The target was a GIY-YIG nuclease family protein from Gammaproteobacteria.

Target sequence: MTAQPEKGANWFVYIIEADNGKLYTGITTDLSRRFEQHRNQSGGARFFHTSPARKLVYHETHPDRSSASKREAAIKKLNRQAKLALIRSR

Starting binder sequence: SNELLELIKIIKEIVKDDDELQEDAEEIEKIIEKDPALAFKALVALLAMIGLMNDDREKIALEVKKEFKNGKLTVKDLIKYAEQILEILKANQ

Predicted structure:
């Protein structure tokens, strides 16, 4: 049995902006890989109602999934102007 | 079809606390009757995006995309994947 090589890896709460200007919030342990997955998901689908990821516009670090999930939920309750203010604050 | 309507109800529950995703689901719902094939493709894309928004459900997103590309994904299959995502969300509450 092998030990897990890394415990307590940082979690990121992030916001991506799609081509249509919509702001989507998620959490991940690997920002670069996750953003590329969102961009590549759009290959055939960008002509439909889901718009491809254009830019990672915000991220913040959390020590665990629970903290990141609580913050994700809080960000999702913000209206658009408040999300934009958050993005500009850093 | 009736299955597409069942699927959209599950997705709306999944995204009930995310205004952007709720809006996306509602836009797709409007086209189910007119163009169910397009609605299905849009729901595949939406569910895959929802899966990618959290590491805990990334595998489901990848399976959905793989089965869609291989021509194997049915509406009933997509319902089962949506139910798995909802189960993960409820377990984390």
């Amino acid at each position: 049995m092998t030990a897990q090589p890394e415990k307590g890896a940082n979690w990121f709460v992030y916001i991506i902006e799609a081509d249509n200007g919509k702001l989507y919030t998620g959490i991940t342990t690997d920002l670069s890989r996750r953003f590329e997955q969102h961009r590549n998901q759009s290959g055939g689908a960008r002509f439909f109602h889901t718009s491809p990821a254009r830019k990672l516009v915000y991220h913040e670090t959390h020590p665990d999934r629970s903290s990141a999930s609580k913050r994700e939920a809080a960000i999702k309750k913000l209206n658009r102007q408040a999300k934009l203010a958050l993005i500009r604050s850093r | 079809s009736n299955e597409l309507l069942e699927l959209i109800k599950i997705i709306k529950e999944i995204v009930k606390d995310d205004d952007e995703l709720q809006e996306d689901a509602e836009e797709i719902e409007k086209i189910i009757e007119k163009d169910p094939a397009l609605a299905f493709k849009a729901l595949v894309a939406l569910l895959a995006m929802i899966g990618l928004m959290n590491d805990d459900r990334e595998k489901i997103a990848l399976e959905v995309k793989k089965e869609f590309k291989n021509g194997k994904l049915t509406v009933k299959d997509l319902i089962k994947y949506a139910e798995q995502i909802l189960e993960i969300l409820k377990a984390n509450q």

All structures and effects on binding were computed, not measured.

## Trial 1

The starting design, the initial parent sequence, received E23→D/A45→P/D55→E. Binder E23 (helix 2) had paired with target K22, the A45 backbone (helix 3) had hydrogen-bonded to target Q41, and D55 (helix 4) had engaged target W11, T28, T29 and R34. The variant was predicted to grip far more loosely and could not be placed reliably. Proline may have disrupted helix 3.

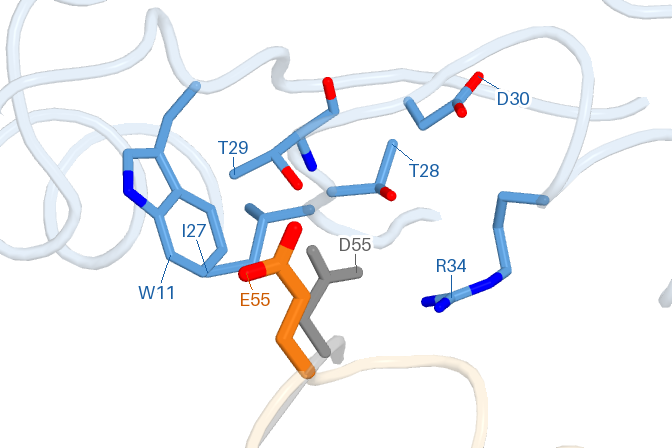
D55→E overlaid on the parent pose near target T28, T29 and R34, with the old side chain gray, the new one orange and target residues blue. Throughout, dashed lines are the polar contacts of just the one model drawn; only those that persist from model to model count as bonds in the text.

## Trial 2

In L21→F/A42→I/E58→K, binder L21 (helix 2) had rested against target Y24, A42 (helix 3) had grazed target H49, and E58 (helix 4) had bonded to target R33, R34 and Q37. Our model estimated that binding was greatly diminished, and no dependable complex emerged. Lysine facing the arginines plausibly turned attraction into repulsion.

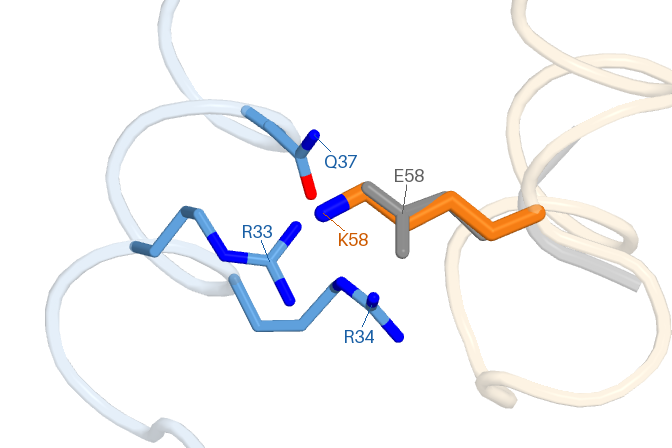
E58→K overlaid on the parent pose near target R33, R34 and Q37.

## Trial 3

D17→N/E23→D/D24→E altered a binder loop residue beside target K76 and two helix 2 acids paired with target K22. Binding was expected to decrease relative to the parent sequence. Binder E24 kept its salt bridge, but D23 scarcely reached the lysine, suggesting that aspartate was too short there.

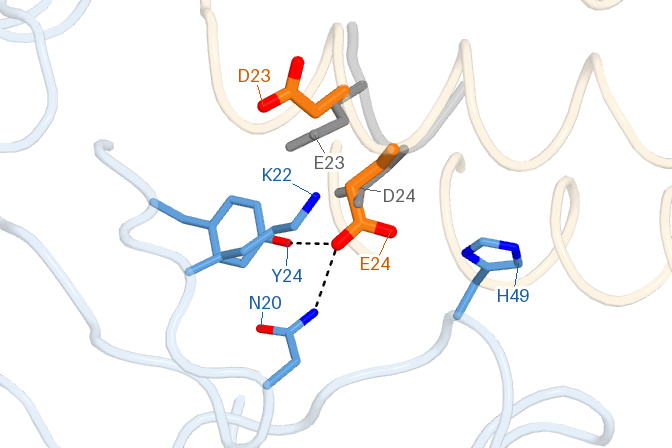
D24→E and E23→D near target K22 and Y24.

## Trial 4

E23→M/M49→N/D55→E replaced the same binder E23 and D55, along with M49 (helix 3), which had lain against target Y24. The predicted grip was far looser. Binder E55 preserved the aspartate's contacts, but M23 lost the salt bridge and N49 left the tyrosine for target H38 and Q41. The lost charge pair and nonpolar contact were likely costs.

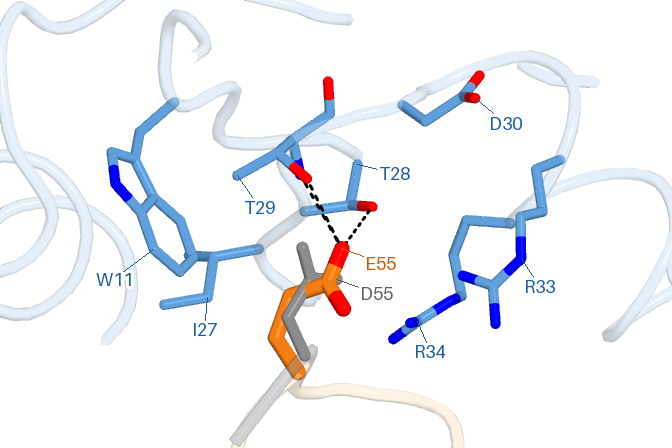
D55→E near target W11, T28, T29 and R34.

## Trial 5

In E20→N/N54→Y/K65→M, binder E20 (helix 2) had contacted target K22, Y24 and the L23 backbone. Binder N54 (loop) had touched target I27, and K65 (helix 4) had brushed target Q37 and Q41. Our model estimated diminished binding. Although binder Y54 added hydrogen bonds to target E72 and K76, N20 lost contact with target K22. Removing an acid from this basic patch may have outweighed the gains.

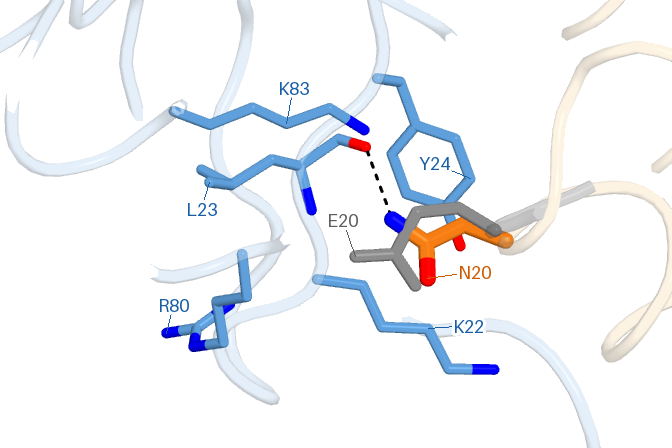
E20→N near target K22, L23 and Y24.

## Trial 6

E20→D/L38→K/D56→P shortened binder E20 and replaced L38 (helix 3), which had touched target F48, and D56 (helix 4), which had paired with target R65. Binding was expected to fall sharply. Binder D20 traded its hydrogen bond to target L23 for a salt bridge with target K83, while P56 could only lean against the arginine. Losing an acid and adding a lysine probably suited this basic surface poorly.

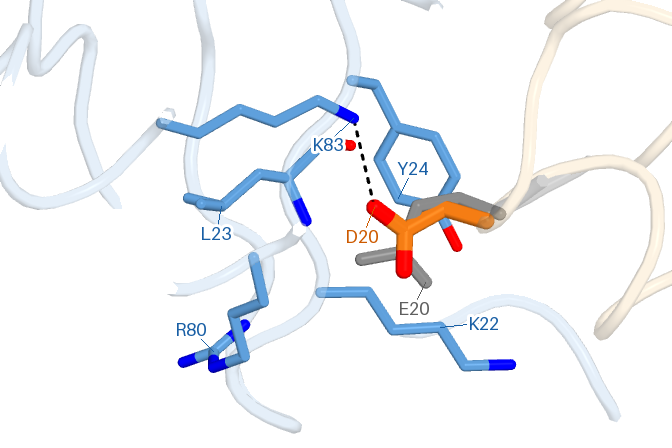
E20→D near target K22, L23 and K83.

## Trial 7

L46→A/L52→R/D55→H changed binder D55 and two helix 3 leucines. Binder L46 had skimmed target T50, and L52 had nestled against target Q37, H38 and Q41. The modelled grip was far looser, with no trustworthy placement. Adding arginine and removing an acid beside target R34 may have created repulsion.

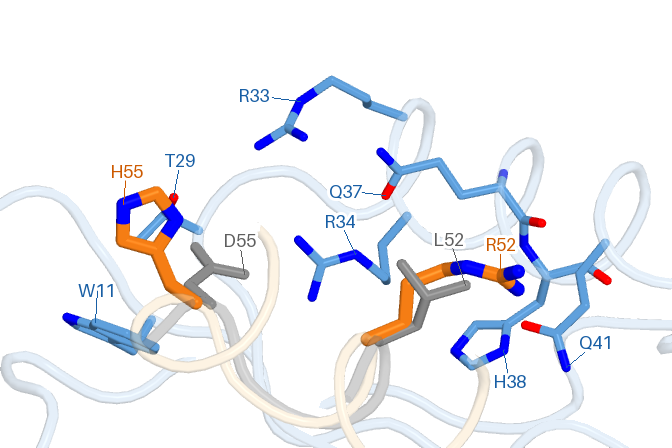
D55→H and L52→R overlaid on the parent pose near target T29, R34 and H38.

## Trial 8

D24→Y/L52→Y/N92→Y replaced binder L52, D24 (bonded to target K22 and Y24) and N92 (helix 5, hydrogen-bonded to target R65). Our model estimated greatly diminished binding. The binder shifted, position 24 lost its salt bridge, and Y52 no longer lay against target Q37 or H38. The rings may have been too bulky for the original fit.

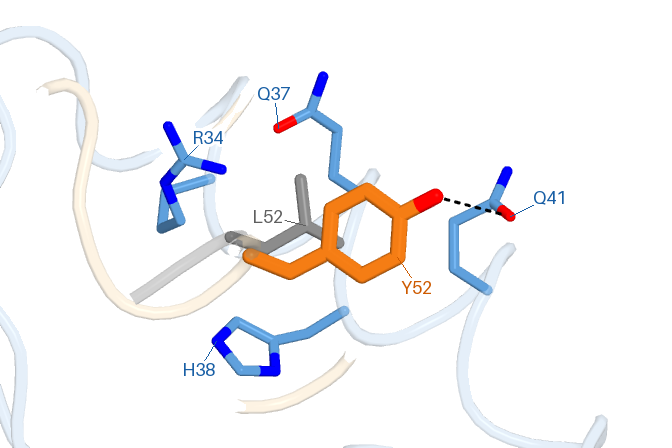
L52→Y near target Q37, H38 and Q41.

## Trial 9

E20→D/A45→K/M53→F revisited binder E20 and A45 and changed M53 (helix 3), which had touched target Y24 and shared a backbone hydrogen bond with target I27. Binding was expected to decrease. Binder F53 spread across target Y14, I16, Y24, G26 and H38, so lost packing there did not explain the result. Binder D20 again gave up the bond to target L23, and K45 added positive charge, either of which may have hurt.

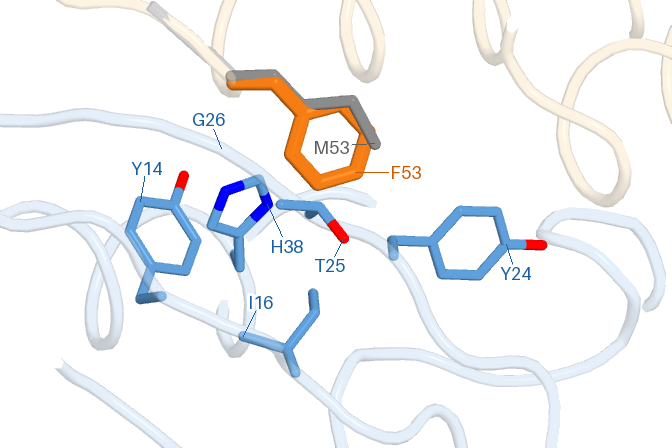
M53→F near target Y14, I16, Y24, G26 and H38.

## Trial 10

Q22→K/I28→V/M53→L combined another change at binder M53 with two in helix 2, where Q22 had made no lasting contact and I28 had touched target H49. The variant was predicted to grip more tightly and became the parent sequence. Binder L53 kept the methionine's contacts, reached target G26 and H38, and hydrogen-bonded through its backbone to target Y14. Binder K22 and V28 made little or no contact, so a snug leucine was the likeliest explanation, although it was not tested alone.

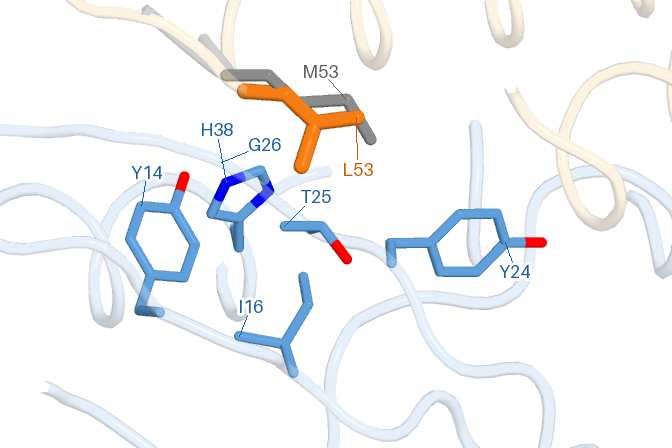
M53→L near target Y14, Y24, G26 and H38.

## Trial 11

E20→Y/E27→K/V28→A altered helix 2, where binder E20 had touched target K22, L23 and Y24, E27 had bonded to target K22 and H49, and V28 had grazed target F47. Our model estimated diminished binding. Binder Y20 reached target R80, but A28 lost contact and K27 put positive charge beside target K22, probably repelling it.

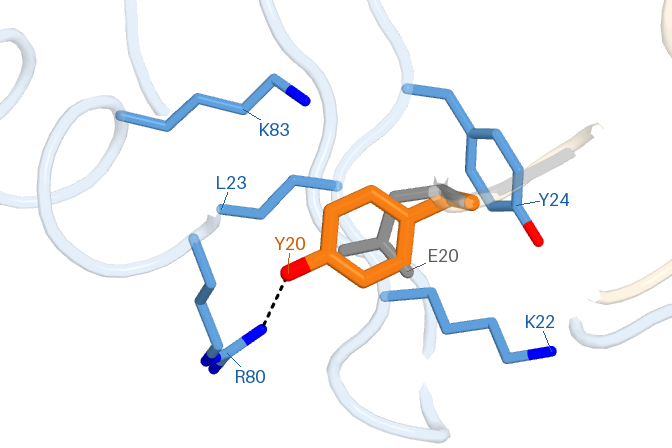
E20→Y near target K22, Y24 and R80.

## Trial 12

M49→F/N54→R/D56→E changed the binder residues touching target Y24, I27 and R65, respectively. Binding was expected to stay about level, and the parent sequence was retained. Binder F49 also reached target I16 and H38, R54 paired with target E72, and E56 kept its salt bridge. Losses elsewhere, including the bond from binder E20 to target L23, may have offset the gains.

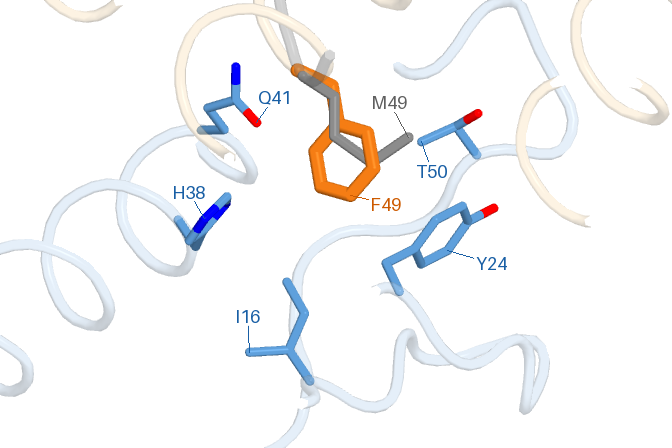
M49→F near target I16, Y24 and H38.

## Trial 13

In D18→T/A45→K/M49→A, binder D18 (loop) had paired with target K76, while A45 and M49 had lain against target G44 and Y24. The predicted grip was far looser. All three new residues met the target only faintly. Threonine could not keep the salt bridge, and alanine was probably too small to cover the tyrosine.

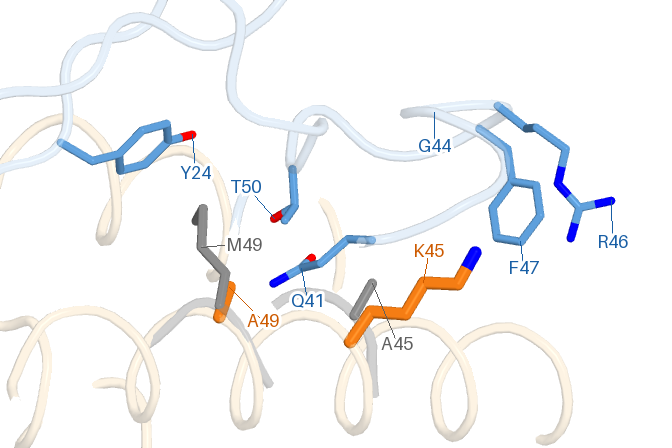
A45→K and M49→A near target Y24, G44, F47 and T50.

## Trial 14

D24→N/M49→R/L53→F replaced three binder residues that had all touched target Y24, with D24 also pairing with target K22. Our model estimated greatly diminished binding. The binder moved, N24 and R49 abandoned the tyrosine for target F48 and T50, and F53 kept most of the leucine's contacts. The lost salt bridge and a charge in the nonpolar patch were plausible causes.

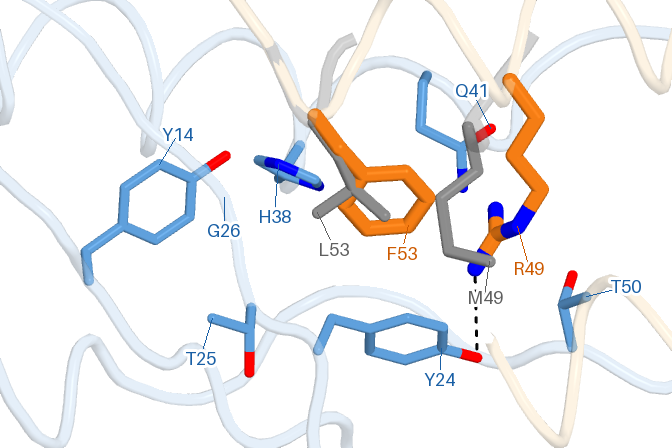
L53→F and M49→R near target Y24, H38 and T50.

## Trial 15

In A45→L/L52→S/N54→Q, binder A45 had touched target G44, L52 had lain against target R34, Q37 and H38, and N54 had met target I27. Binding was expected to drop steeply. Binder L45 reached target F47, Q54 hydrogen-bonded to target R65 and E72, and S52 to target Q41. These gains apparently could not replace the leucine's packing.

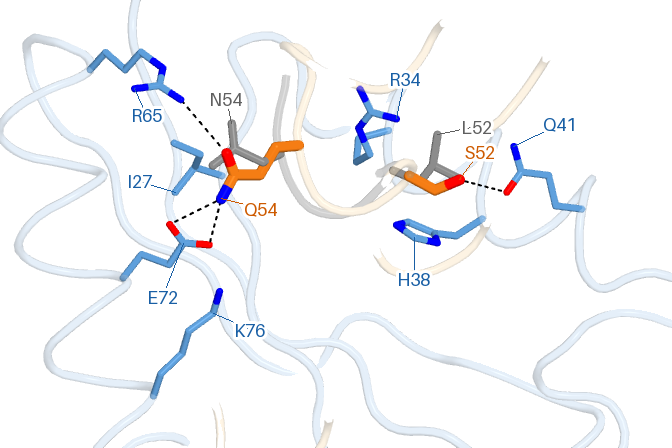
L52→S and N54→Q near target H38, Q41, R65 and E72.

## Trial 16

In L38→E/M49→F/R57→G, binder L38 had brushed target F47, M49 had touched target Y24, and R57 (helix 4) had lacked a stable partner. The variant was predicted to grip more tightly and became the parent sequence. Binder F49 covered target I16, Y24 and H38, while E38 and G57 made no persistent contact. Because F49 had brought no net gain in trial 12, its companions probably mattered, perhaps by making the binder more negative.

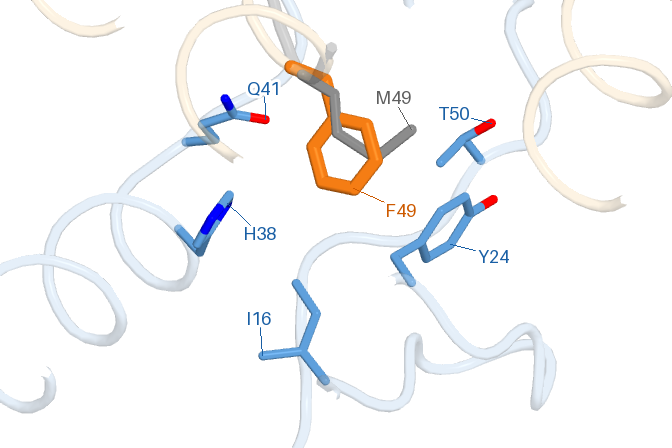
M49→F near target I16, Y24 and H38.

## Trial 17

E20→Y/L53→F/N92→Q replaced binder E20, now also paired with target R80, L53, which had touched target H38, and N92, which had skimmed target R65. Our model estimated greatly diminished binding. Binder Y20 lost the salt bridge and the bond to target L23, and Q92 remained peripheral. Binder F53 covered target I16 and H38 while F49 lost both, suggesting that the rings competed for space.

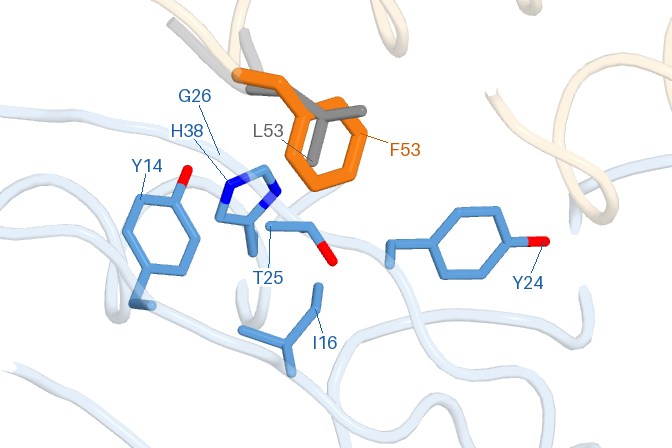
L53→F near target I16, Y24 and H38.

## Trial 18

K41→S/A48→L/E58→Q changed two binder helix 3 residues with little or no target contact, plus E58, the partner of target R33, R34 and Q37. Binding was expected to decrease. Binder S41 and L48 made only glancing contacts. Binder Q58 hydrogen-bonded to target R34 but lost the salt bridges, which was the likeliest cost.

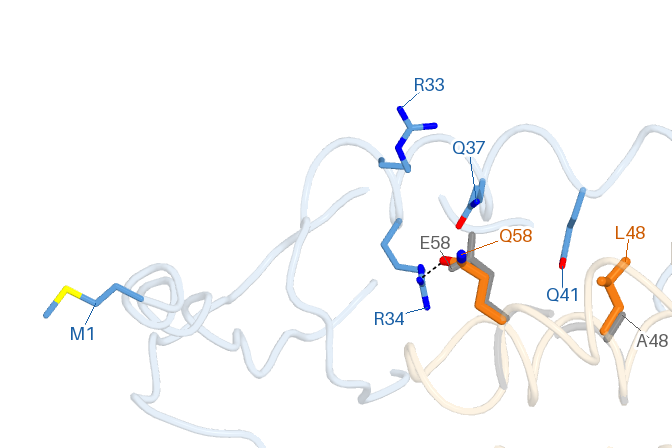
E58→Q and A48→L near target R33, R34, Q37 and Q41.

## Design preferences

The best design came from trial 16 and carried Q22→K/I28→V/L38→E/M49→F/M53→L/R57→G. It was predicted to bind more tightly than the starting design, with a confidently modelled interface.

Final binder sequence: SNELLELIKIIKEIVKDDDELKEDAEEVEKIIEKDPAEAFKALVALLAFIGLLNDDGEKIALEVKKEFKNGKLTVKDLIKYAEQILEILKANQ

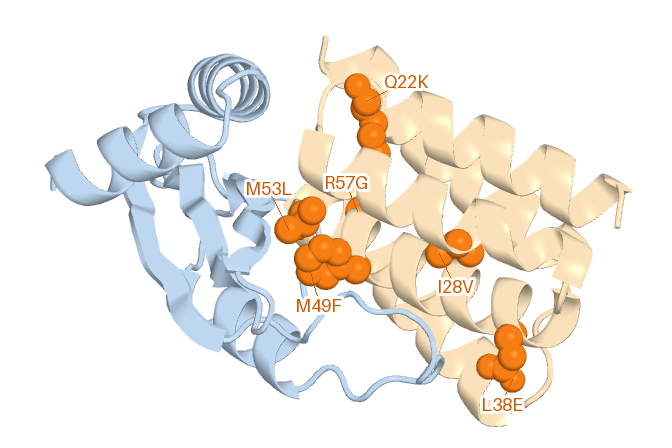
The final complex, with the target pale blue, the binder pale orange and side chains that differ from the start as orange spheres.

The predictions favored a nonpolar center flanked by acids, although no substitution was tested alone. At the center, binder position 49 suited a large nonpolar residue, such as phenylalanine against target I16, Y24 and H38. Leucine was favored at binder position 52, against the target helix from R34 to Q41, and at 53, whose backbone bonded to target Y14 and I27.

On one flank, the favored binder placed D18 against target K76, and E20, E23, D24 and E27 around target K22, Y24 and R80. On the other, binder D55 engaged target T28, T29 and R34, D56 met target R65, and E58 met target R33 and R34.

The predictions argued against neutralizing or reversing these charges, shortening binder E20 or E23, placing small, polar or charged residues at 49 or 52, and using aromatic rings at 52 or 53. Extra polar contacts from binder position 54 never accompanied a predicted gain in binding.